Fitting an Antibody to a DsrE/DsrF-like Protein

How does an antibody grip a surface where greasy side chains, charges and backbone polar groups lie side by side? Burying the grease helps, but every polar group stripped of water needs a new partner. That is the problem at this site, made of helices and a loop, on a DsrE/DsrF-like family protein from Bacillota.

The target: MKVIYHIDETDRWPLVLGNVKNMNAYYKEAKENCMIEVLANSAAVEGYALSSPEHETAMKTLSEEGIRFAACGNALKGTGLTKADIFDFVTVVPAGVVELAERQAEGYAYIRP

The starting antibody Fv: VH: EVQLVESGGGLVQPGKSLKLSCEASGFTFSYYSMHWVRQAPGRGLESVAYIDKSGSTIKYADAVKGRFTVSRDNAKNLLFLQMNILKSEDTAMYYCARMSADDAYWGQGTMVTVSS VL: DIQMTQSPSSLPASLGDRVTINCQASQDLNQVLNWYQQKPGKAPKLLIYYADDLKDGVPSRFSGSGSGRDSSFTISSLESEDIGSYYCQQALEPPYTFGPGTKLEIK

Predicted structure:
């Protein structure tokens, strides 16, 4: 199973992380592989910022379990953030919409909670 | 180490005002949303107010809307609760808290008693 | 605001018992729910976040589970230091509302 979650509003982070945690637990219990990516664009990239550490522990735990966290590079520029300003486990991609489209072309299911 | 220290509690008459303060240390205060939570004697916990890290988003419990105002001074690491038109039902221990979906730190609380 | 209920309100139990506290929310929390312990005269302490993740230093006898609107908190073998009140809290949307609490007493 391959899934890409999309978040574009900062206040949706608890819901998205809860959904990812639930899906990850489901497939681990079923003993099935599930590749999960979370892509943030727009204002939601601020949830990855060192200046917004409220979700860092939950994200880091999930990252250590194999969840990929990705930030739209254009959205980082638009919010005044650089790669040095975000958590070290976050991957920067050049354009969030391209990442979303390319993962779906590879057979990822798309979820926007 | 994270420390939150409330002050400004005391005995007040109904209809009067009181301002609570919370001094934060041991973390970068401007990075975190902050909360006021109260607990009446022998009762459960009740969220009172929420303020985001910039002060731009504020939420109140219905019981205090229009009477209480939360604010913050990020330069001084201070959180405030202005309590107006106090009622006997507002008698409680008031806690300053840093709460998120996965973490929490609480002060020791400051007691507010509203009695004639 | 998301309404939270909790049962039982009072729970007398013996040392070594398995005890369970239930929590219900007015809407699906998608596992964004916390459990707090409050010992008499002290501020609350976060034990469990995201329904079933233990905070560092929390004994493994504590556990949580949750699905949809329903969550539970379990102590597998009650110890004397576990006396206190326990609260569930939704952490999905501020204000982060609490359940009414469960007072756990050792018989």
């Amino acid at each position: 199973m391959k899934v890409i979650y999309h978040i574009d509003e900062t206040d949706r982070w608890p819901l998205v992380l809860g959904n990812v945690k639930n899906m990850n637990a489901y497939y681990k219990e079923a003993k099935e592989n599930c590749m999960i990516e979370v892509l943030a664009n727009s204002a939601a990239v601020e949830g990855y910022a060192l200046s917004s550490p409220e979700h860092e522990t939950a994200m880091k735990t999930l990252s250590e379990e194999g969840i990929r966290f990705a930030a739209c590079g254009n959205a980082l520029k638009g919010t005044g953030l650089t790669k040095a300003d975000i958590f070290d486990f976050v991957t920067v991609v050049p354009a969030g919409v391209v990442e979303l489209a390319e993962r779906q072309a590879e057979g990822y299911a798309y979820i926007r909670p | 180490e994270v420390q939150l220290v409330e002050s400004g509690g005391g005995l007040v008459q109904p209809g009067k005002s009181l301002k609570l303060s919370c001094e934060a240390s041991g973390f970068t205060f401007s990075y975190y949303s902050m909360h006021w939570v109260r607990q009446a004697p022998g009762r459960g916990l009740e969220s009172v107010a929420y303020i985001d890290k910039s002060g731009s988003t504020i939420k109140y419990a219905d019981a205090v809307k229009g009477r209480f105002t939360v604010s913050r001074d990020n330069a001084k690491n201070l959180l405030f609760l202005q309590m107006n038109i106090l009622k006997s039902e507002d008698t409680a221990m008031y806690y300053c808290a840093r709460m998120s979906a996965d973490d929490a730190y609480w002060g020791q609380g400051t007691m507010v008693t509203v009695s004639s | 605001d998301i309404q939270m209920t909790q049962s039982p309100s009072s729970l007398p139990a013996s040392l070594g018992d398995r005890v369970t506290i239930n929590c219900q929310a007015s809407q699906d929390l998608n596992q964004v729910l916390n459990w707090y312990q409050q010992k008499p005269g002290k501020a609350p302490k976060l034990l469990i976040y995201y329904a079933d993740d233990l905070k560092d230093g929390v004994p493994s006898r504590f556990s949580g589970s949750g699905s949809g609107r329903d969550s539970s908190f379990t102590i597998s073998s009650l110890e004397s230091e576990d006396i206190g009140s326990y609260y569930c809290q939704q952490a999905l949307e501020p204000p982060y509302t609490f359940g009414p609490g469960t007072k756990l007493e050792i018989k």

Every structure and binding change here is a computer prediction, not an observation. Numbering runs sequentially along each chain. Antibody residues are marked VH or VL, and unmarked residues are the target's. Each trial modifies the running best, initially the starting design.

Q: VL Asn30, in CDR-L1, rests against Leu15. Does binding get worse or better with VL Asn30→Ile?

A: Most likely neither, so the starting design stays. Isoleucine touches Gly18 and Asn19 as well as Leu15, but extra contact brings no predicted gain.

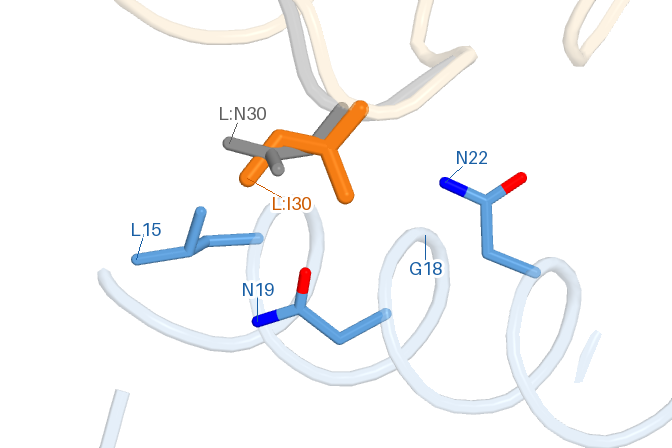
VL Asn30→Ile near Leu15, Gly18 and Asn19, with the old side chain gray, the new one orange and target residues blue. These views use one predicted model apiece and draw its polar contacts as dashes; the discussion ignores those that don't recur across predictions.

Q: VH Lys53, in CDR-H2, hydrogen-bonds to Ser52 and the Ser51 backbone. What does VH Lys53→Tyr do?

A: It sharply erodes predicted binding and is dropped. The model cannot place the antibody reliably. Perhaps a rigid ring cannot reproduce the bonds of a flexible amine.

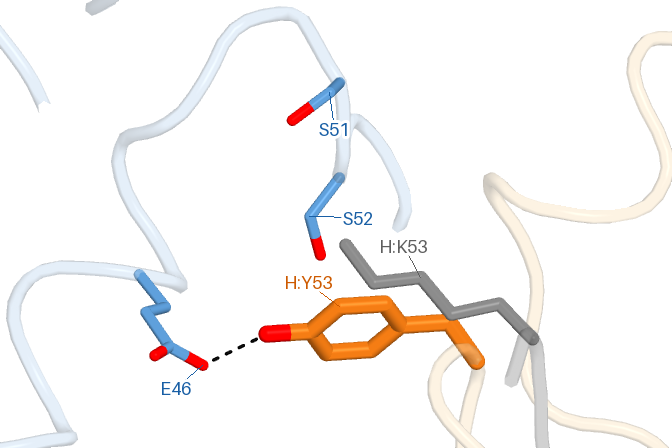
VH Lys53→Tyr near Ser51 and Ser52.

Q: VL Gln31, in CDR-L1, only grazes Lys21 and Asn22. True or false: VL Gln31→Met strengthens binding.

A: True, predicted binding improves, and this becomes the running best. Methionine settles against both residues, probably because its flexible, nonpolar chain suits their carbon portions. VL Asn30 also gains contact with Asn19, while VL Leu92 loses Pro14.

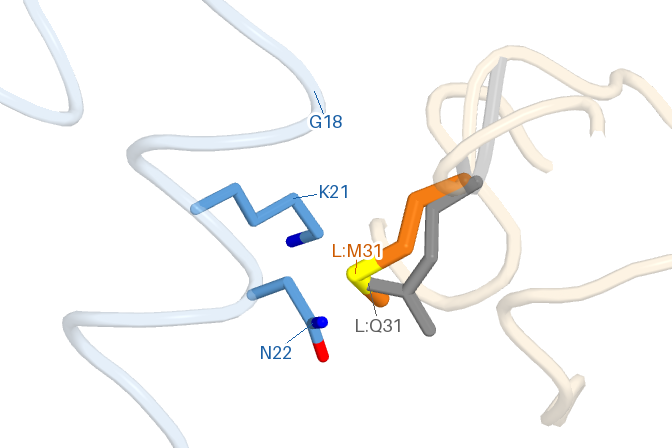
VL Gln31→Met near Lys21 and Asn22.

Q: VH Tyr32 touches Pro53 and Glu54, VH Asp102 hydrogen-bonds to the Ala58 backbone, and VL Tyr50 covers Leu17, Gly18, Lys21 and Ala58. If we introduce VH Tyr32→Arg/VH Asp102→Leu/VL Tyr50→Thr, should the binder improve?

A: No, expect a steep decline, so we keep none. No trustworthy binding geometry emerges. Two rings and a hydrogen-bond acceptor vanish together, and we cannot apportion the blame.

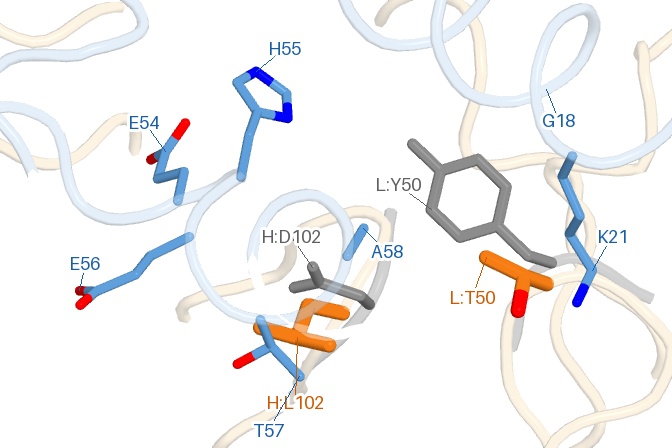
VL Tyr50→Thr/VH Asp102→Leu laid onto the earlier design's pose, near Gly18, Lys21 and Glu54 through Ala58.

Q: VL Leu92, in CDR-L3, lies against Leu15. Should we expect VL Leu92→Phe to boost binding?

A: No, expect a large decline, and leucine stays. The arrangement of the complex becomes uncertain. Both side chains are hydrophobic, so the ring's size or shape may be the trouble.

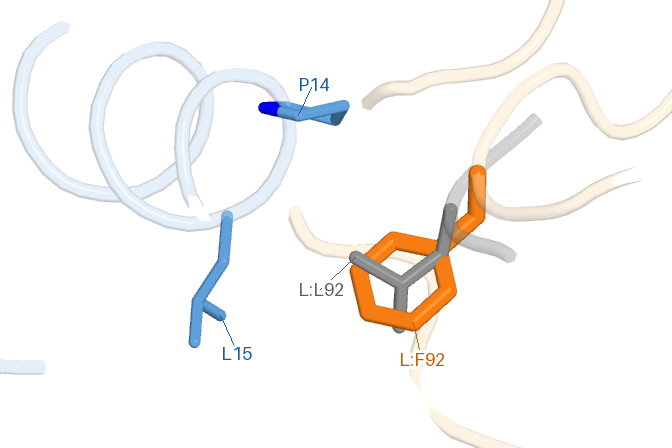
VL Leu92→Phe near Pro14 and Leu15.

Q: VL Asn30 now touches Leu15 and Asn19. Can you tell me whether VL Asn30→Gln makes binding worse or better?

A: Worse, most likely, so asparagine stays. Glutamine touches the same two residues, and the contacts do not explain the loss.

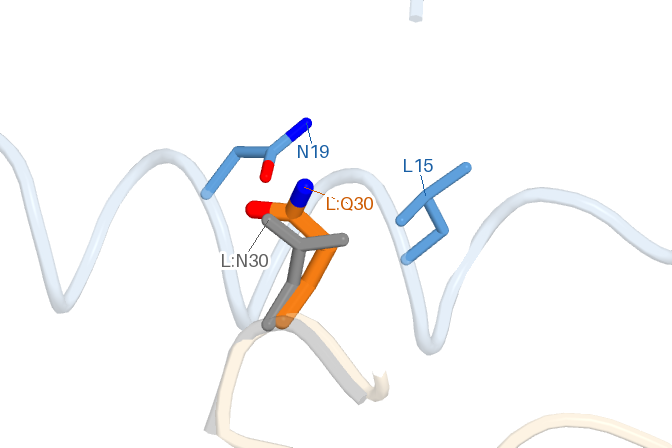
VL Asn30→Gln near Leu15 and Asn19.

Q: VH Asp102, in CDR-H3, hydrogen-bonds to the Ala58 backbone. Briefly, how does VH Asp102→Glu change binding?

A: It greatly boosts predicted binding, giving a new running best. Glutamate hydrogen-bonds to the backbone of Glu56, Thr57 and Ala58 and to the Thr57 side chain, and nestles against Glu54, His55 and Thr57. One extra methylene probably lets the carboxylate reach the start of this helix, where unpaired backbone NH groups welcome negative charge.

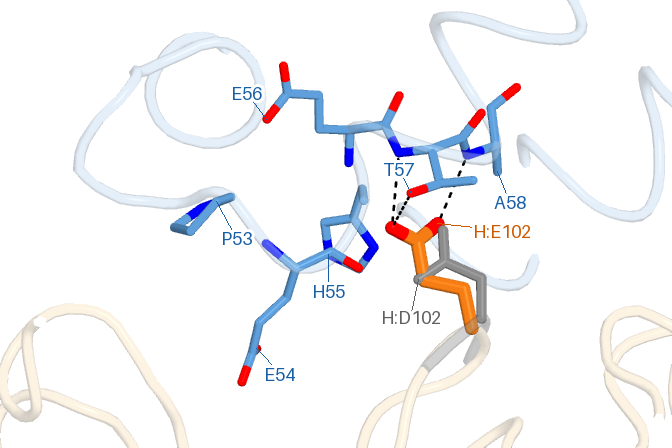
VH Asp102→Glu near Pro53 through Ala58.

Q: VH Tyr31, in CDR-H1, leans on Ser51 and Pro53. True or false: VH Tyr31→Arg strengthens binding.

A: False; predicted binding gets much weaker, and tyrosine stays. Arginine hydrogen-bonds to the Ser51 backbone, and VH Ala101 reaches Pro14. But VH Tyr32 loses Pro53 and Glu54, and VH Ser33 loses its backbone bond to Glu54. The ring on proline apparently helps seat the whole CDR.

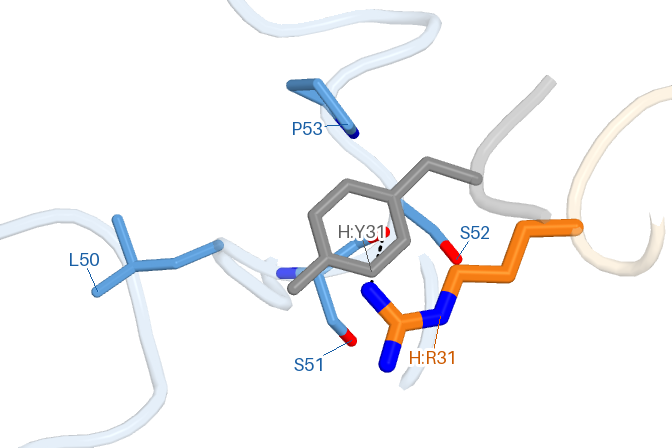
VH Tyr31→Arg near Ser51 and Pro53.

Q: VH Thr57 (CDR-H2), VL Ala51 (CDR-L2) and VL Pro95 (CDR-L3) have no lasting target contact. If we introduce VH Thr57→Ser/VL Ala51→Leu/VL Pro95→Ile, should the binder improve?

A: Yes, improvement is expected, and all three join the running best. None of the new residues holds the target either, so contacts offer no explanation and no single mutation earns the credit.

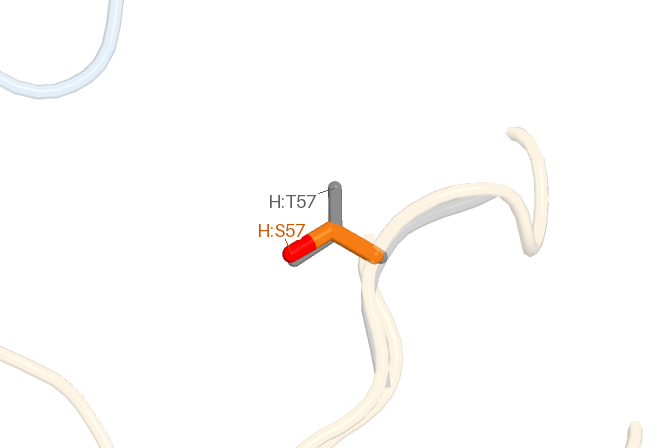
VH Thr57→Ser, with no target residue close enough to draw.

Q: VL Tyr50, in CDR-L2, covers Leu17, Gly18, Lys21 and Ala58, and its backbone hydrogen-bonds to Lys21. Should we expect a boost from VL Tyr50→Leu?

A: No, expect a large decline, so the ring stays. Of those partners, leucine keeps only Lys21, and small gains by VH Ser33 and VH Glu102 do not compensate. Bridging the two helices seems to take a broad side chain.

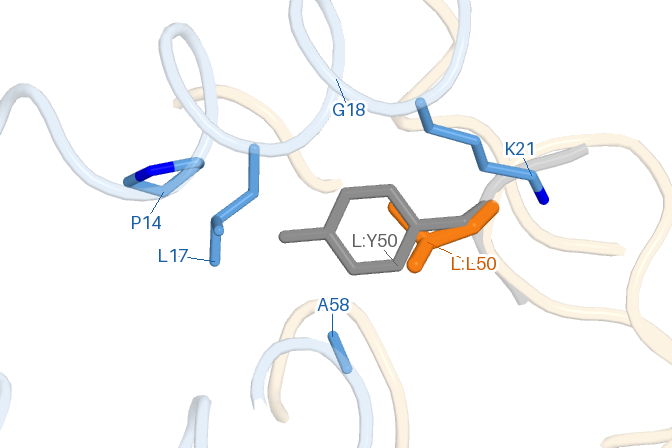
VL Tyr50→Leu near Leu17, Gly18, Lys21 and Ala58.

Q: VH Glu102 bonds to the start of the helix, framework residue VL Tyr49 touches Thr57, and VL Leu92 touches Leu15. Is binding worse or better with VH Glu102→Ile/VL Tyr49→Leu/VL Leu92→Tyr?

A: Much worse, most likely, and we discard the set. The model finds no convincing fit. Losing the carboxylate and again putting a ring at VL 92 are both plausible causes, but this trial separates nothing.

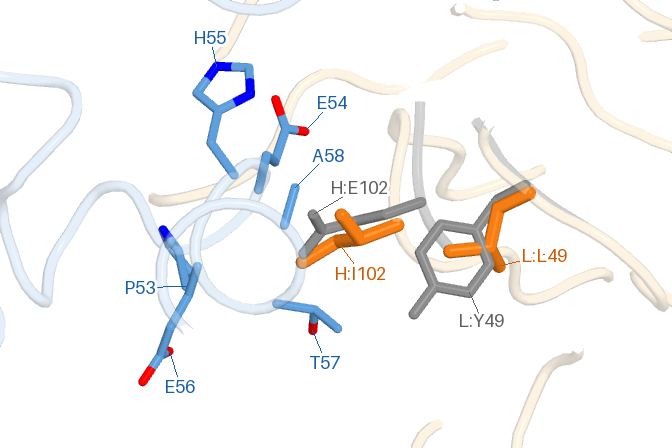
VH Glu102→Ile/VL Tyr49→Leu laid onto the earlier design's pose, near Pro53 through Ala58.

Q: VH Gly55 (CDR-H2), VH Ala104 (CDR-H3) and VL Lys55 (CDR-L2) make no persistent target contact. What does VH Gly55→Ser/VH Ala104→Gly/VL Lys55→Ala do?

A: It leaves predicted binding about as is, and the running best stands. The replacements also stay clear of the target, though VH Ala101 picks up Pro14.

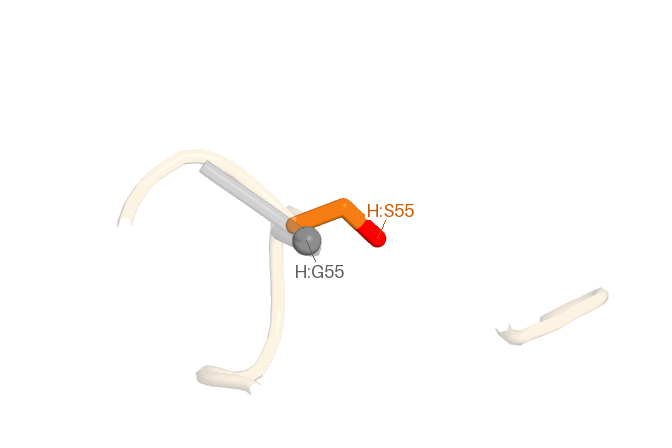
VH Gly55→Ser, with no target residue near enough to show.

Q: VH Ser57 has no steady partner, VH Glu102 grips the start of the helix, and VL Met31 touches Lys21 and Asn22. True or false: reverting them, VH Ser57→Thr/VH Glu102→Asp/VL Met31→Gln, strengthens binding.

A: False; predicted binding falls sharply, and nothing is reverted. Aspartate retains only the Ala58 backbone bond, while glutamine hydrogen-bonds to Asn22 but leaves Lys21. This agrees with the earlier single mutations at VH 102 and VL 31.

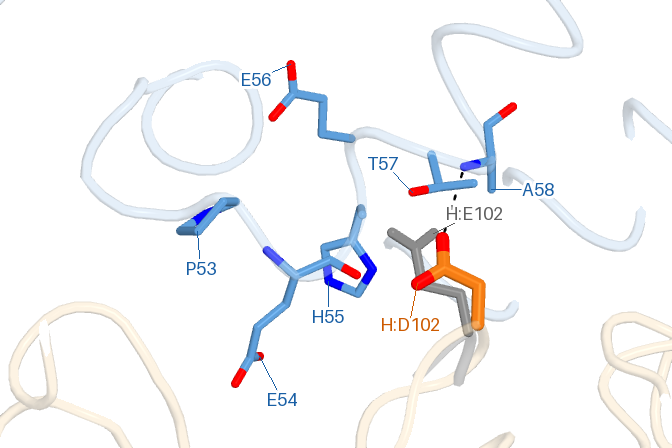
VH Glu102→Asp near Pro53 through Ala58.

Q: VH Glu102 hydrogen-bonds to Glu56, Thr57 and Ala58. If we introduce VH Glu102→Lys, should the binder improve?

A: No, expect a severe decline, so glutamate remains. The antibody's placement becomes unreliable. Lysine has the reach, but its positive amine cannot accept hydrogen bonds, which is probably what this spot requires.

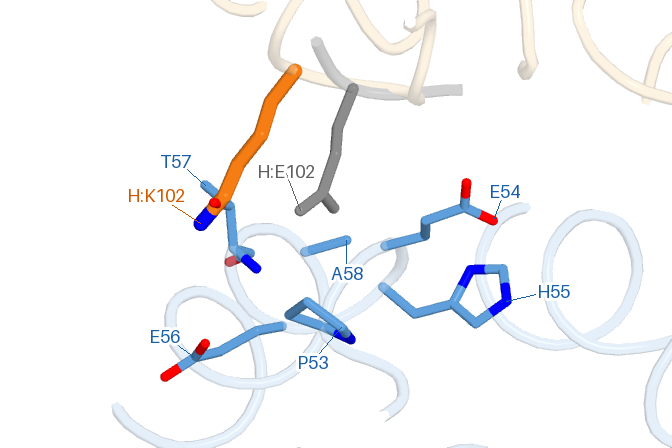
VH Glu102→Lys laid onto the earlier design's pose, near Glu56, Thr57 and Ala58.

Q: VL Asp53, in CDR-L2, forms a salt bridge with Lys21. Should we expect VL Asp53→Trp to boost binding?

A: Yes, a boost is likely, and this becomes the running best. Tryptophan spreads over Lys21, Ala58, Thr61 and Leu62, while the VL Tyr50 ring gives up Lys21. Covering this largely nonpolar patch presumably outweighs the lost bridge, especially as VL Asp52 still pairs with the lysine.

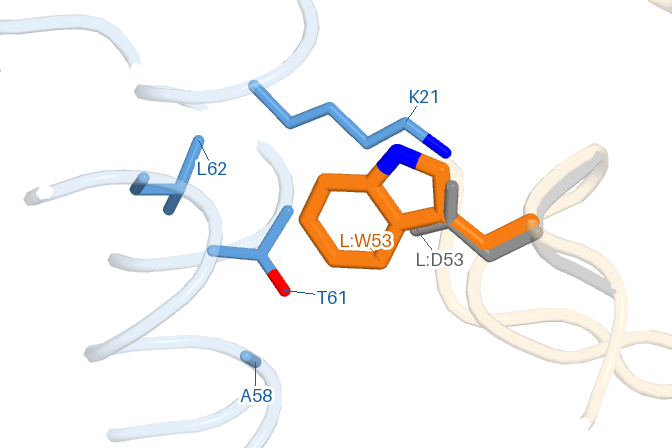
VL Asp53→Trp near Lys21, Ala58, Thr61 and Leu62.

Q: Next door, VL Asp52 forms its own salt bridge with Lys21. Does binding get worse or better with VL Asp52→Tyr?

A: Much worse, most likely, so aspartate stays. Tyrosine touches and hydrogen-bonds to Lys21, while VL Tyr50 trades its backbone bond to that residue for packing. The likely cost is that the lysine loses its remaining salt bridge, with no new patch covered in return.

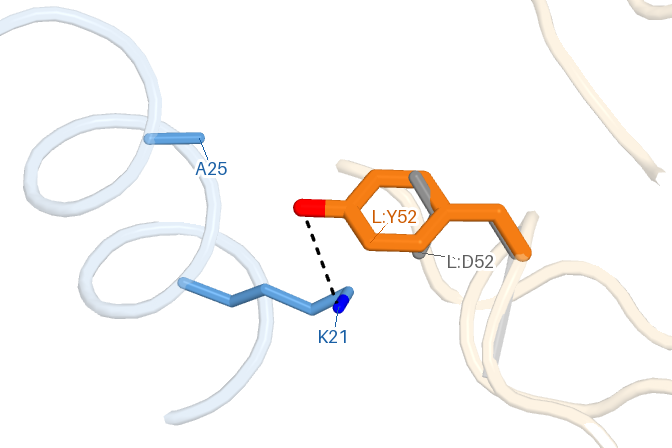
VL Asp52→Tyr near Lys21 and Ala25.

Q: VH Ser100, in CDR-H3, sits against Glu54. In short, how does VH Ser100→Lys change binding?

A: It badly erodes predicted binding and is dropped. Lysine touches Glu54 without forming a salt bridge and hydrogen-bonds to the Pro53 backbone. VH Tyr32 and VH Glu102 both lose Glu54, which suggests crowding.

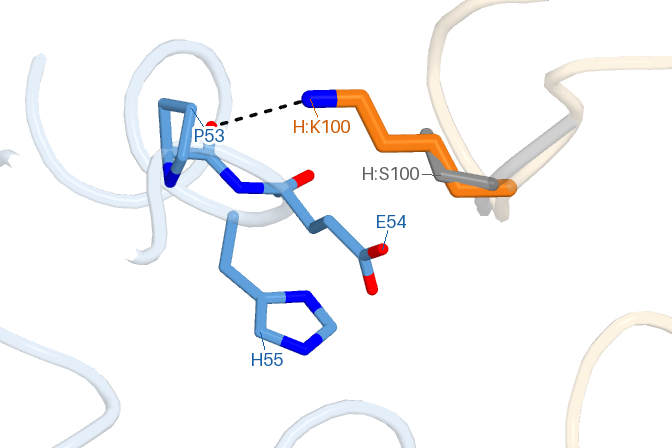
VH Ser100→Lys near Pro53, Glu54 and His55.

The overall best carries VH Thr57→Ser/VH Asp102→Glu/VL Gln31→Met/VL Ala51→Leu/VL Asp53→Trp/VL Pro95→Ile. Its interface is modelled with confidence, and it is predicted to bind far better than the starting design.

Its sequence: VH: EVQLVESGGGLVQPGKSLKLSCEASGFTFSYYSMHWVRQAPGRGLESVAYIDKSGSSIKYADAVKGRFTVSRDNAKNLLFLQMNILKSEDTAMYYCARMSAEDAYWGQGTMVTVSS VL: DIQMTQSPSSLPASLGDRVTINCQASQDLNMVLNWYQQKPGKAPKLLIYYLDWLKDGVPSRFSGSGSGRDSSFTISSLESEDIGSYYCQQALEPIYTFGPGTKLEIK

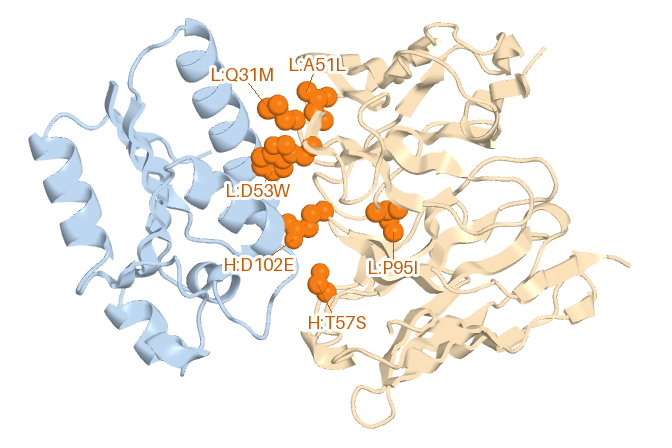
The final complex, target pale blue and antibody pale orange, with side chains that differ from the start as orange spheres.

So what does this target want? The predictions favor glutamate at VH 102, long enough to bond with the backbone from Glu56 to Ala58. Along the target's loop, they favor a ring at VH 31, lysine at VH 53 and a small residue at VH 100. Across the helices, they favor broad aromatics at VL 50 and VL 53, methionine at VL 31 and leucine at VL 92, with aspartate kept at VL 52 for Lys21.

They disfavor a shorter or positive side chain at VH 102, arginine at VH 31, lysine at VH 100, glutamine at VL 30, leucine at VL 50, and rings at VH 53, VL 52 or VL 92. In these models, bulk pays where it covers a nonpolar patch while nearby charges keep a partner.